Biochemist: The site's most distinctive residue is a lysine, the one that carries biotin in this protein family. Our target is the biotin carboxyl carrier protein of acetyl-CoA carboxylase from Eubacteriales.

Target sequence: MKFEQLVELIQTVSSSNLGEFKYEEGDFKISLKKEKGEVRLAEQSESVSDRVSEQPQDSSEKKSGKVIKSPLVGTFYASPAEDADPFVQVGEQVQKGKILAIVEAMKLMNEIESEFDGTIEEILVENGAPVEYGQPLFIVR

The starting minibinder, 64 residues long: SNEAEAILAAMSREDLEMILEIYMRIWRRLRRQHRRAGYKSPELKRETIETFDVVMAASRLLQQ

Predicted starting complex, target first:
């Protein structure tokens, strides 16, 4: 389905009195559920990885850099596609506002911006890994 | 690009939420398909990145 056609469909559903809309085309499925001022997909395959193999280190270990933490629970992505270049690499110099990663929540993609000018000293989370609120993601020196 | 971004910017917040949710699902599906293809399809890679761009544009508008 083309972007413009999908936009038209959504606007039609949004302006209607429907409480729920479902569409399937081949193996593509969409389910829109209309609540007071909010729309959600009703279908989820796996909502969150149930395996958290490592906990973030919170042992008060002081590193020489400044820490950038996750603002919410979600899934960490270092790149737009698995084989695409990551947003930043260790050793790269960054400025405030540089996008370092994305944390995906159920409703939003949250851009993780550098809060500091400096050099990426360490990337603490692997691509596709779950993260928690306040979990350290990057060290910038 | 310009046309998609302009269309998104003119949408209501409710419609933007719907677009974002749909495109996030498409983006996740494309990532899986690309992985199953062994990362050997330039077309799947391009579609994944293009879909990601729509996701990010809609997400930025919702966070303003």
């Amino acid at each position: 389905m083309k972007f413009e056609q999908l936009v038209e469909l959504i606007q039609t559903v949004s302006s209607s009195n429907l409480g729920e809309f479902k569409y399937e085309e081949g193996d593509f499925k969409i389910s829109l559920k209309k609540e007071k001022g909010e729309v959600r997909l009703a279908e989820q395959s796996e909502s969150v990885s149930d395996r958290v193999s490592e906990q973030p280190q919170d042992s008060s270990e002081k590193k020489s850099g400044k820490v950038i933490k996750s603002p919410l629970v979600g899934t960490f992505y270092a790149s737009p596609a698995e084989d695409a270049d990551p947003f930043v690499q260790v050793g790269e110099q960054v400025q405030k506002g540089k996008i370092l990663a994305i944390v995906e929540a159920m409703k939003l993609m949250n851009e993780i911006e550098s809060e500091f000018d400096g050099t990426i000293e360490e990337i603490l989370v692997e691509n596709g890994a779950p993260v928690e609120y306040g979990q350290p993601l990057f060290i910038v020196r | 690009s310009n046309e998609a971004e302009a269309i998104l910017a003119a949408m209501s917040r409710e419609d933007l939420e719907m677009i974002l949710e749909i495109y996030m699902r498409i983006w996740r599906r494309l990532r899986r398909q690309h992985r199953r293809a062994g990362y050997k399809s330039p077309e799947l890679k391009r579609e994944t990145i293009e879909t990601f761009d729509v996701v990010m544009a809609a997400s930025r508008l919702l966070q303003q």

Structural biologist: Nothing here is measured in a lab; both the structures and the effects are computed predictions. Each round is compared with the reference, the best design so far.

Biochemist: How would you tag M18V/R31E/H34R/M56L: better, worse or tie?

Structural biologist: Predicted far better, and it becomes the reference. On helix 2, R34 turns packing against target D83 into a salt bridge. Position 31 trades its salt bridge with target E82 for a backbone hydrogen bond, despite the like charges. Binder V18 keeps target I10 and adds V39, while L56 keeps target I102 and M109 but loses E111. No single substitution can take the credit.

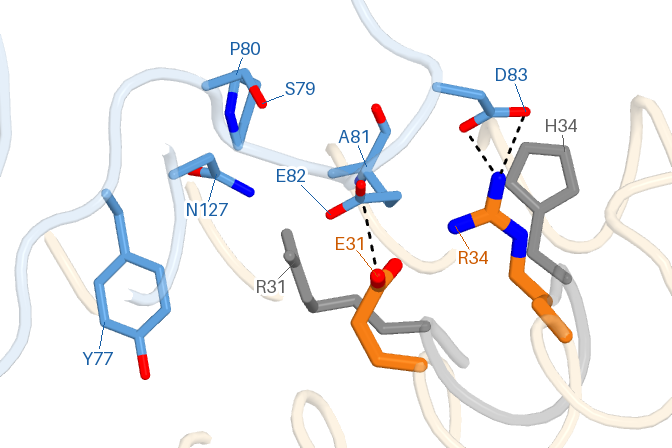
R31E/H34R near target A81, E82 and D83, with old side chains gray, new ones orange and target residues blue. The close-ups each come from a single predicted structure, whose polar contacts are dashed; a bond that most other predictions lack is treated as absent in the text.

Biochemist: Is D15E a good or bad idea for binding?

Structural biologist: Neither; predicted binding holds steady, and the reference stays. The longer acid keeps the hydrogen bond to target S14 and the packing on I10, and reaches Q11 without evident benefit.

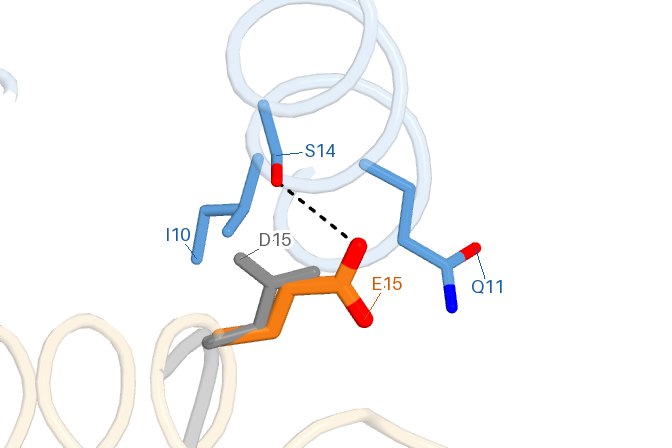
D15E beside target I10, Q11 and S14.

Biochemist: Should E14K/R25Q/R29N/L56A enhance or reduce affinity?

Structural biologist: It is expected to reduce it greatly. In the reference, E14 touches target E38, R25 touches target L41, R29 bonds to target D27's backbone, and L56 covers target I102 and M109. Alanine may leave that greasy patch underfilled, but the variant has no reliable placement to inspect.

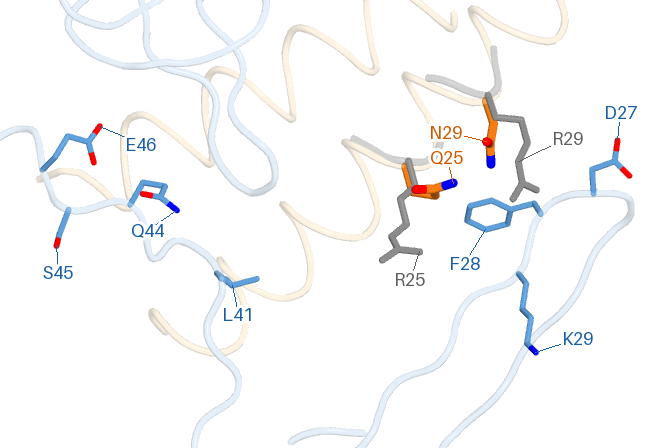
R25Q/R29N near target D27, F28 and L41.

Biochemist: Is A4Y/E21R/Y39R/F52Y a poorer binder than the reference?

Structural biologist: Yes, far poorer by prediction, and its position on the target is uncertain. E21R puts a positive charge where glutamate pairs with target K107, and F52Y adds a hydroxyl among target P80, F87 and I102. Either could hurt, as could disturbing A4 on target F3 or Y39 on target E82 and D83.

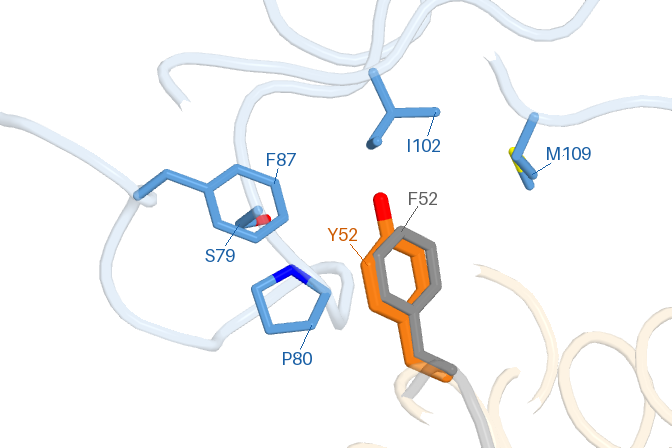
F52Y among target P80, F87 and I102.

Biochemist: I need a binder at least as good as the reference. Does A4V/E21W/E31I clear that bar?

Structural biologist: No, it is predicted to fall far short. Tryptophan cannot replace E21's salt bridge to target K107, valine adds bulk beside target F3, and isoleucine is nonpolar where E31 bonds to target E82's backbone. Without a trustworthy complex, these remain suspects.

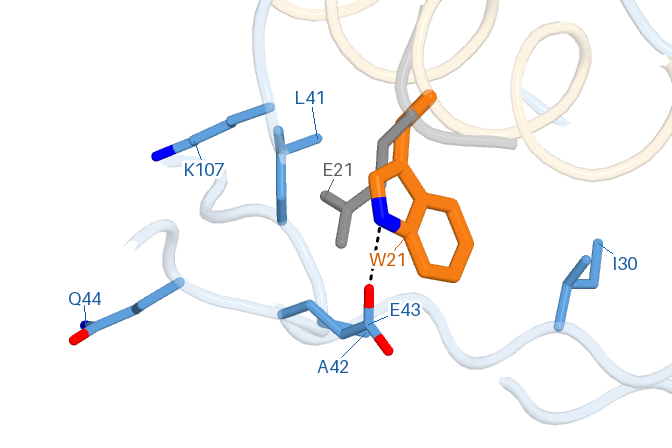
E21W near target I30, L41 and K107.

Biochemist: Better, worse or tie for F52G?

Structural biologist: Predicted far worse, with no dependable docking. Glycine removes the helix 3 ring that rests against target P80, F87 and I102. As the only substitution, it suggests that filling this hydrophobic patch matters greatly.

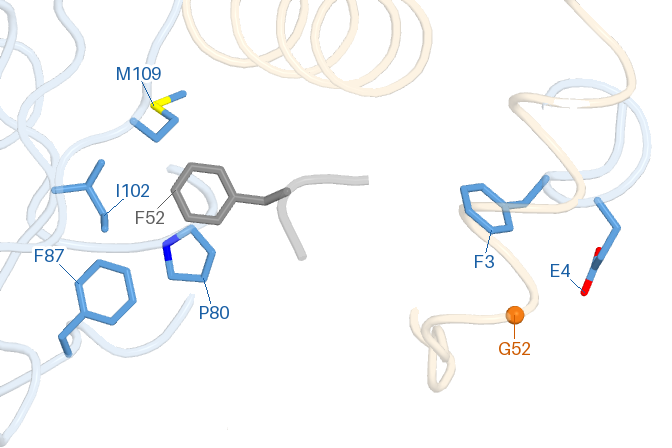
F52G laid onto the reference pose, near target P80, F87 and I102.

Biochemist: And E14G/R28H/Y39G, good idea or bad?

Structural biologist: Bad; predicted binding drops. The glycines give up packing on target E38, E82 and D83, only grazing V39 and D83. Binder H28 holds target E104 by a hydrogen bond instead of a salt bridge. This round alone cannot apportion the loss.

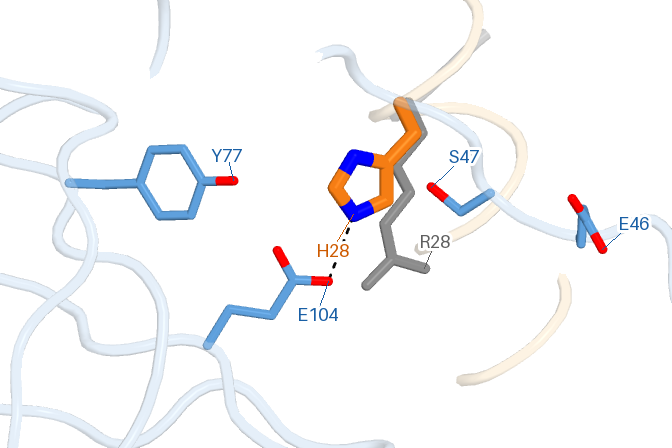
R28H near target Y77 and E104.

Biochemist: Would you expect D15L to enhance affinity or reduce it?

Structural biologist: I expect a sharp reduction, and no convincing complex emerges. Leucine might still touch target I10, but its side chain cannot hydrogen-bond to target S14 as aspartate and glutamate do. That spot seems to need a polar partner.

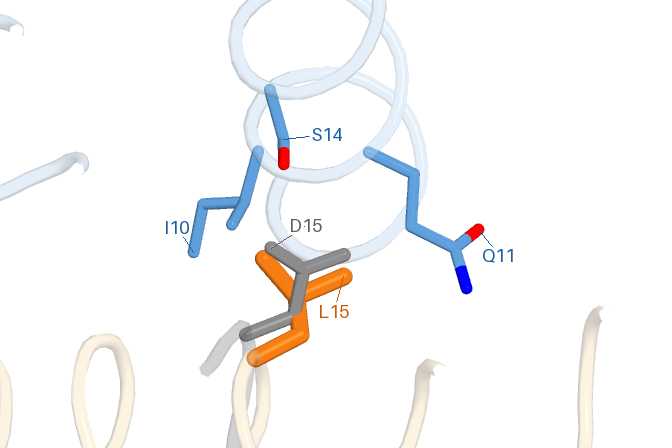
D15L laid onto the reference pose, beside target I10, Q11 and S14.

Biochemist: Does L20F/Y39T/L56G/S59D make a poorer binder?

Structural biologist: Yes, a far poorer one in the prediction, with its new contacts unresolved. In the reference, S59 bonds to target M109's backbone and L56 covers target I102 and M109, so adding charge while removing packing could be costly. L20 on target L108 and Y39 on target E82 and D83 also change.

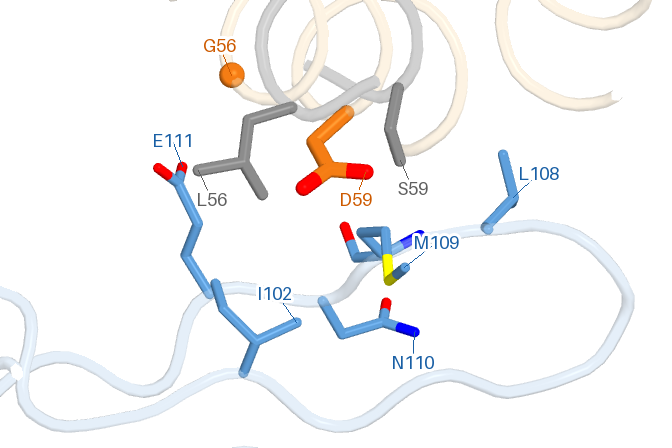
S59D/L56G laid onto the reference pose, near target I102, M109 and E111.

Biochemist: Does K45H/I49T/V55A/S59G at least match the reference?

Structural biologist: No, its computed binding falls far short. Binder A55 and G59 hardly reach target M109, and position 59's hydrogen bond disappears. T49 keeps target P80 but loses A84, while H45 still bonds to target D83. Thinner packing along helix 3 is a plausible cause.

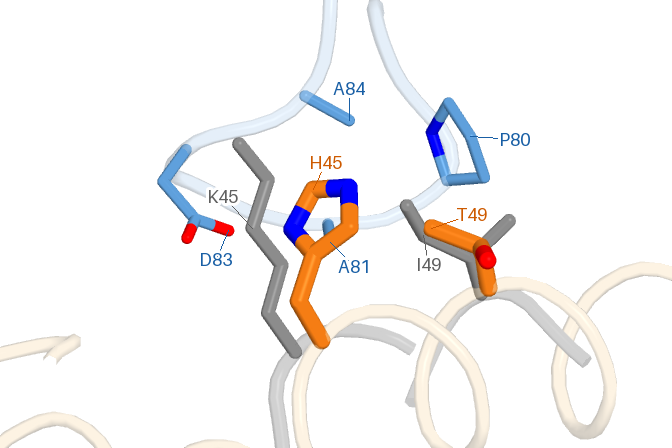
K45H/I49T near target P80, D83 and A84.

Biochemist: Which tag fits D15V/T48V/I49M/S59L: better, worse or tie?

Structural biologist: Worse, by a large predicted margin. Binder V15 loses the hydrogen bond to target S14, and L59 lies against target M109 and E111 without serine's backbone bond. V48 loosens from target A81, while M49 keeps the same neighbours. Added grease apparently fails to replace the polar contacts, though no substitution is isolated.

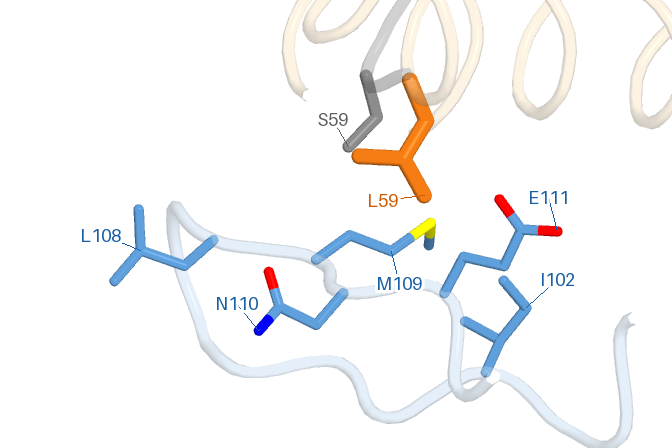
S59L beside target M109 and E111.

Biochemist: Is I7V a good or bad idea?

Structural biologist: Neither, really; modelled binding is level, and the reference stands. The shorter side chain on helix 1 still meets the target's F3 and V7, so the extra carbon seems dispensable.

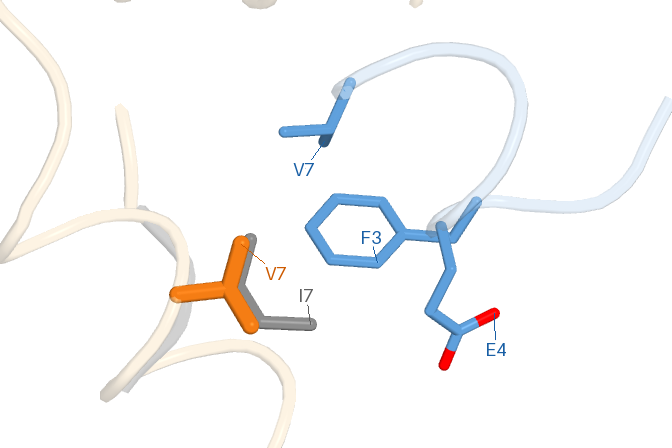
Binder I7V near target F3, E4 and V7.

Biochemist: Is R28H alone expected to be enhancing or reducing?

Structural biologist: Expected to be enhancing, and it joins the reference. The salt bridge to target E104 becomes a hydrogen bond, and binder F52 gains target M109, while contacts with target E38, V39 and L41 go. That doesn't clearly explain the gain, but the result points to the glycines as the trouble in E14G/R28H/Y39G.

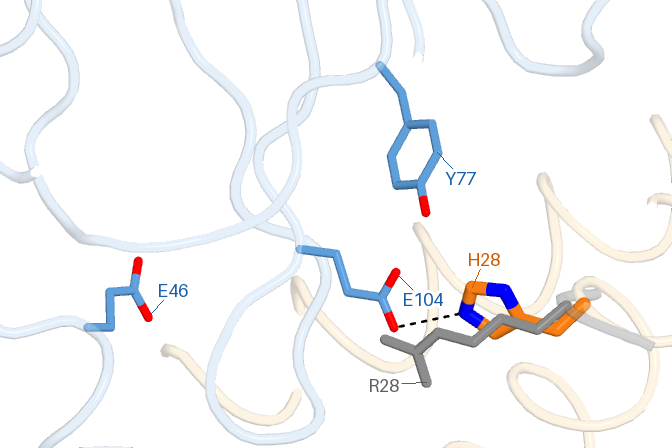
R28H with target E46, Y77 and E104.

Biochemist: Is A4M/M24R/V54I poorer than that reference?

Structural biologist: No, it is predicted to bind better, and all three carry forward. Binder R24 gives up packing on target L108 and M109 for a salt bridge to E104. It sits near the like-charged target K107, which now pairs with binder E21. M4 and I54 offer larger hydrophobic side chains to target F3. Either region could supply the gain.

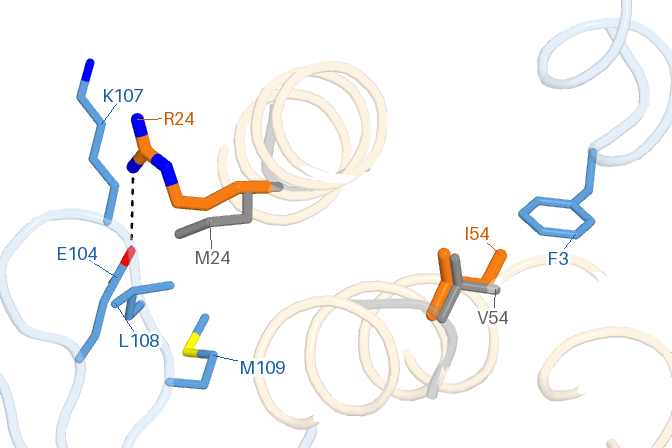
M24R/V54I with target F3, E104 and K107.

Biochemist: Does R24M/H28R/Y39L/I54L meet the bar the reference now sets?

Structural biologist: No, it is predicted to miss badly. The salt bridge to target E104 moves from position 24 back to 28, L39 loses target E82, and L54 still touches target F3. Undoing the favorable H28 may contribute, but these modest contact changes don't explain so large a drop.

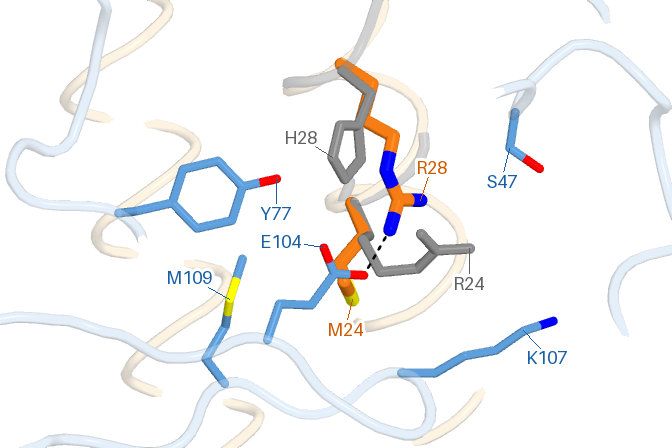
R24M/H28R near target Y77, E104 and K107.

Biochemist: What about D15E/E21D/R25Q: better, worse or tie?

Structural biologist: A predicted tie, so the reference is unchanged. Binder E15 keeps the bond to target S14, and D21 keeps the salt bridge to target K107, though with less packing. Position 25 has no consistent partner before or after. At these two acids, length seems flexible.

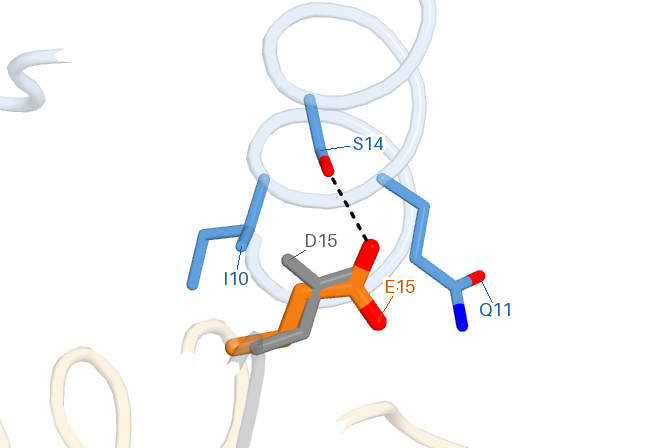
D15E alongside target I10, Q11 and S14.

Biochemist: Good idea or bad for binding, E3R/I22L/L56V?

Structural biologist: Neither; expected affinity stays about the same, and none is kept. Binder R3 replaces a like-charge encounter with a salt bridge to target E4, and V56 adds target I102 and M109 to its E111 contact. However, L22 loses target I10, and binder W27 loses target M109. The effects may cancel, or each may be small.

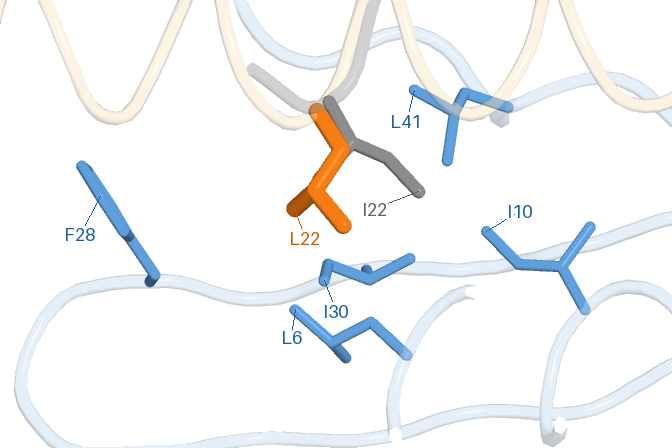
I22L near target L6, I10 and I30.

Biochemist: Which design comes out best overall?

Structural biologist: The one carrying A4M/M18V/M24R/R28H/R31E/H34R/V54I/M56L, predicted to bind far better than the start, with a confidently modelled interface.

Its sequence: SNEMEAILAAMSREDLEVILEIYRRIWHRLERQRRRAGYKSPELKRETIETFDIVLAASRLLQQ

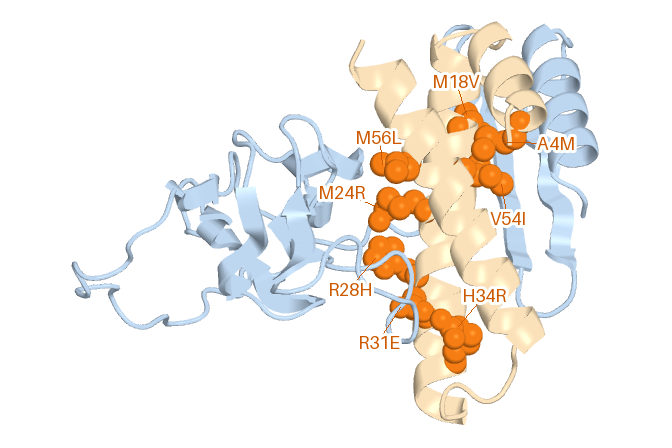
The whole final complex, with the target pale blue, the binder pale orange and side chains that differ from the start as orange spheres.

Biochemist: So what does this target want from a binder?

Structural biologist: The predictions favor hydrophobic cover for two patches. Binder M4, I7, L8, I19, I22, Y23 and I54 meet the target helix bearing F3, L6, V7 and I10. Binder W27, F52 and V55 cover target Y77, P80, F87, I102 and M109, with the most direct evidence for F52.

Around these, they favor an acid at binder position 15 for target S14, and histidine over arginine at 28 for target E104. Combined substitutions also support, less directly, an acid at 21 for target K107, arginines at 24 and 34 for target E104 and D83, tyrosine at 39 against target E82 and D83, and serine at 59 for target M109's backbone.

They disfavor a hydrophobic residue at 15 and removing the ring at 52. More tentatively, they argue against dropping the acid at 21, replacing binder Y39 or S59, or stripping helix 3's contacts down to alanine or glycine.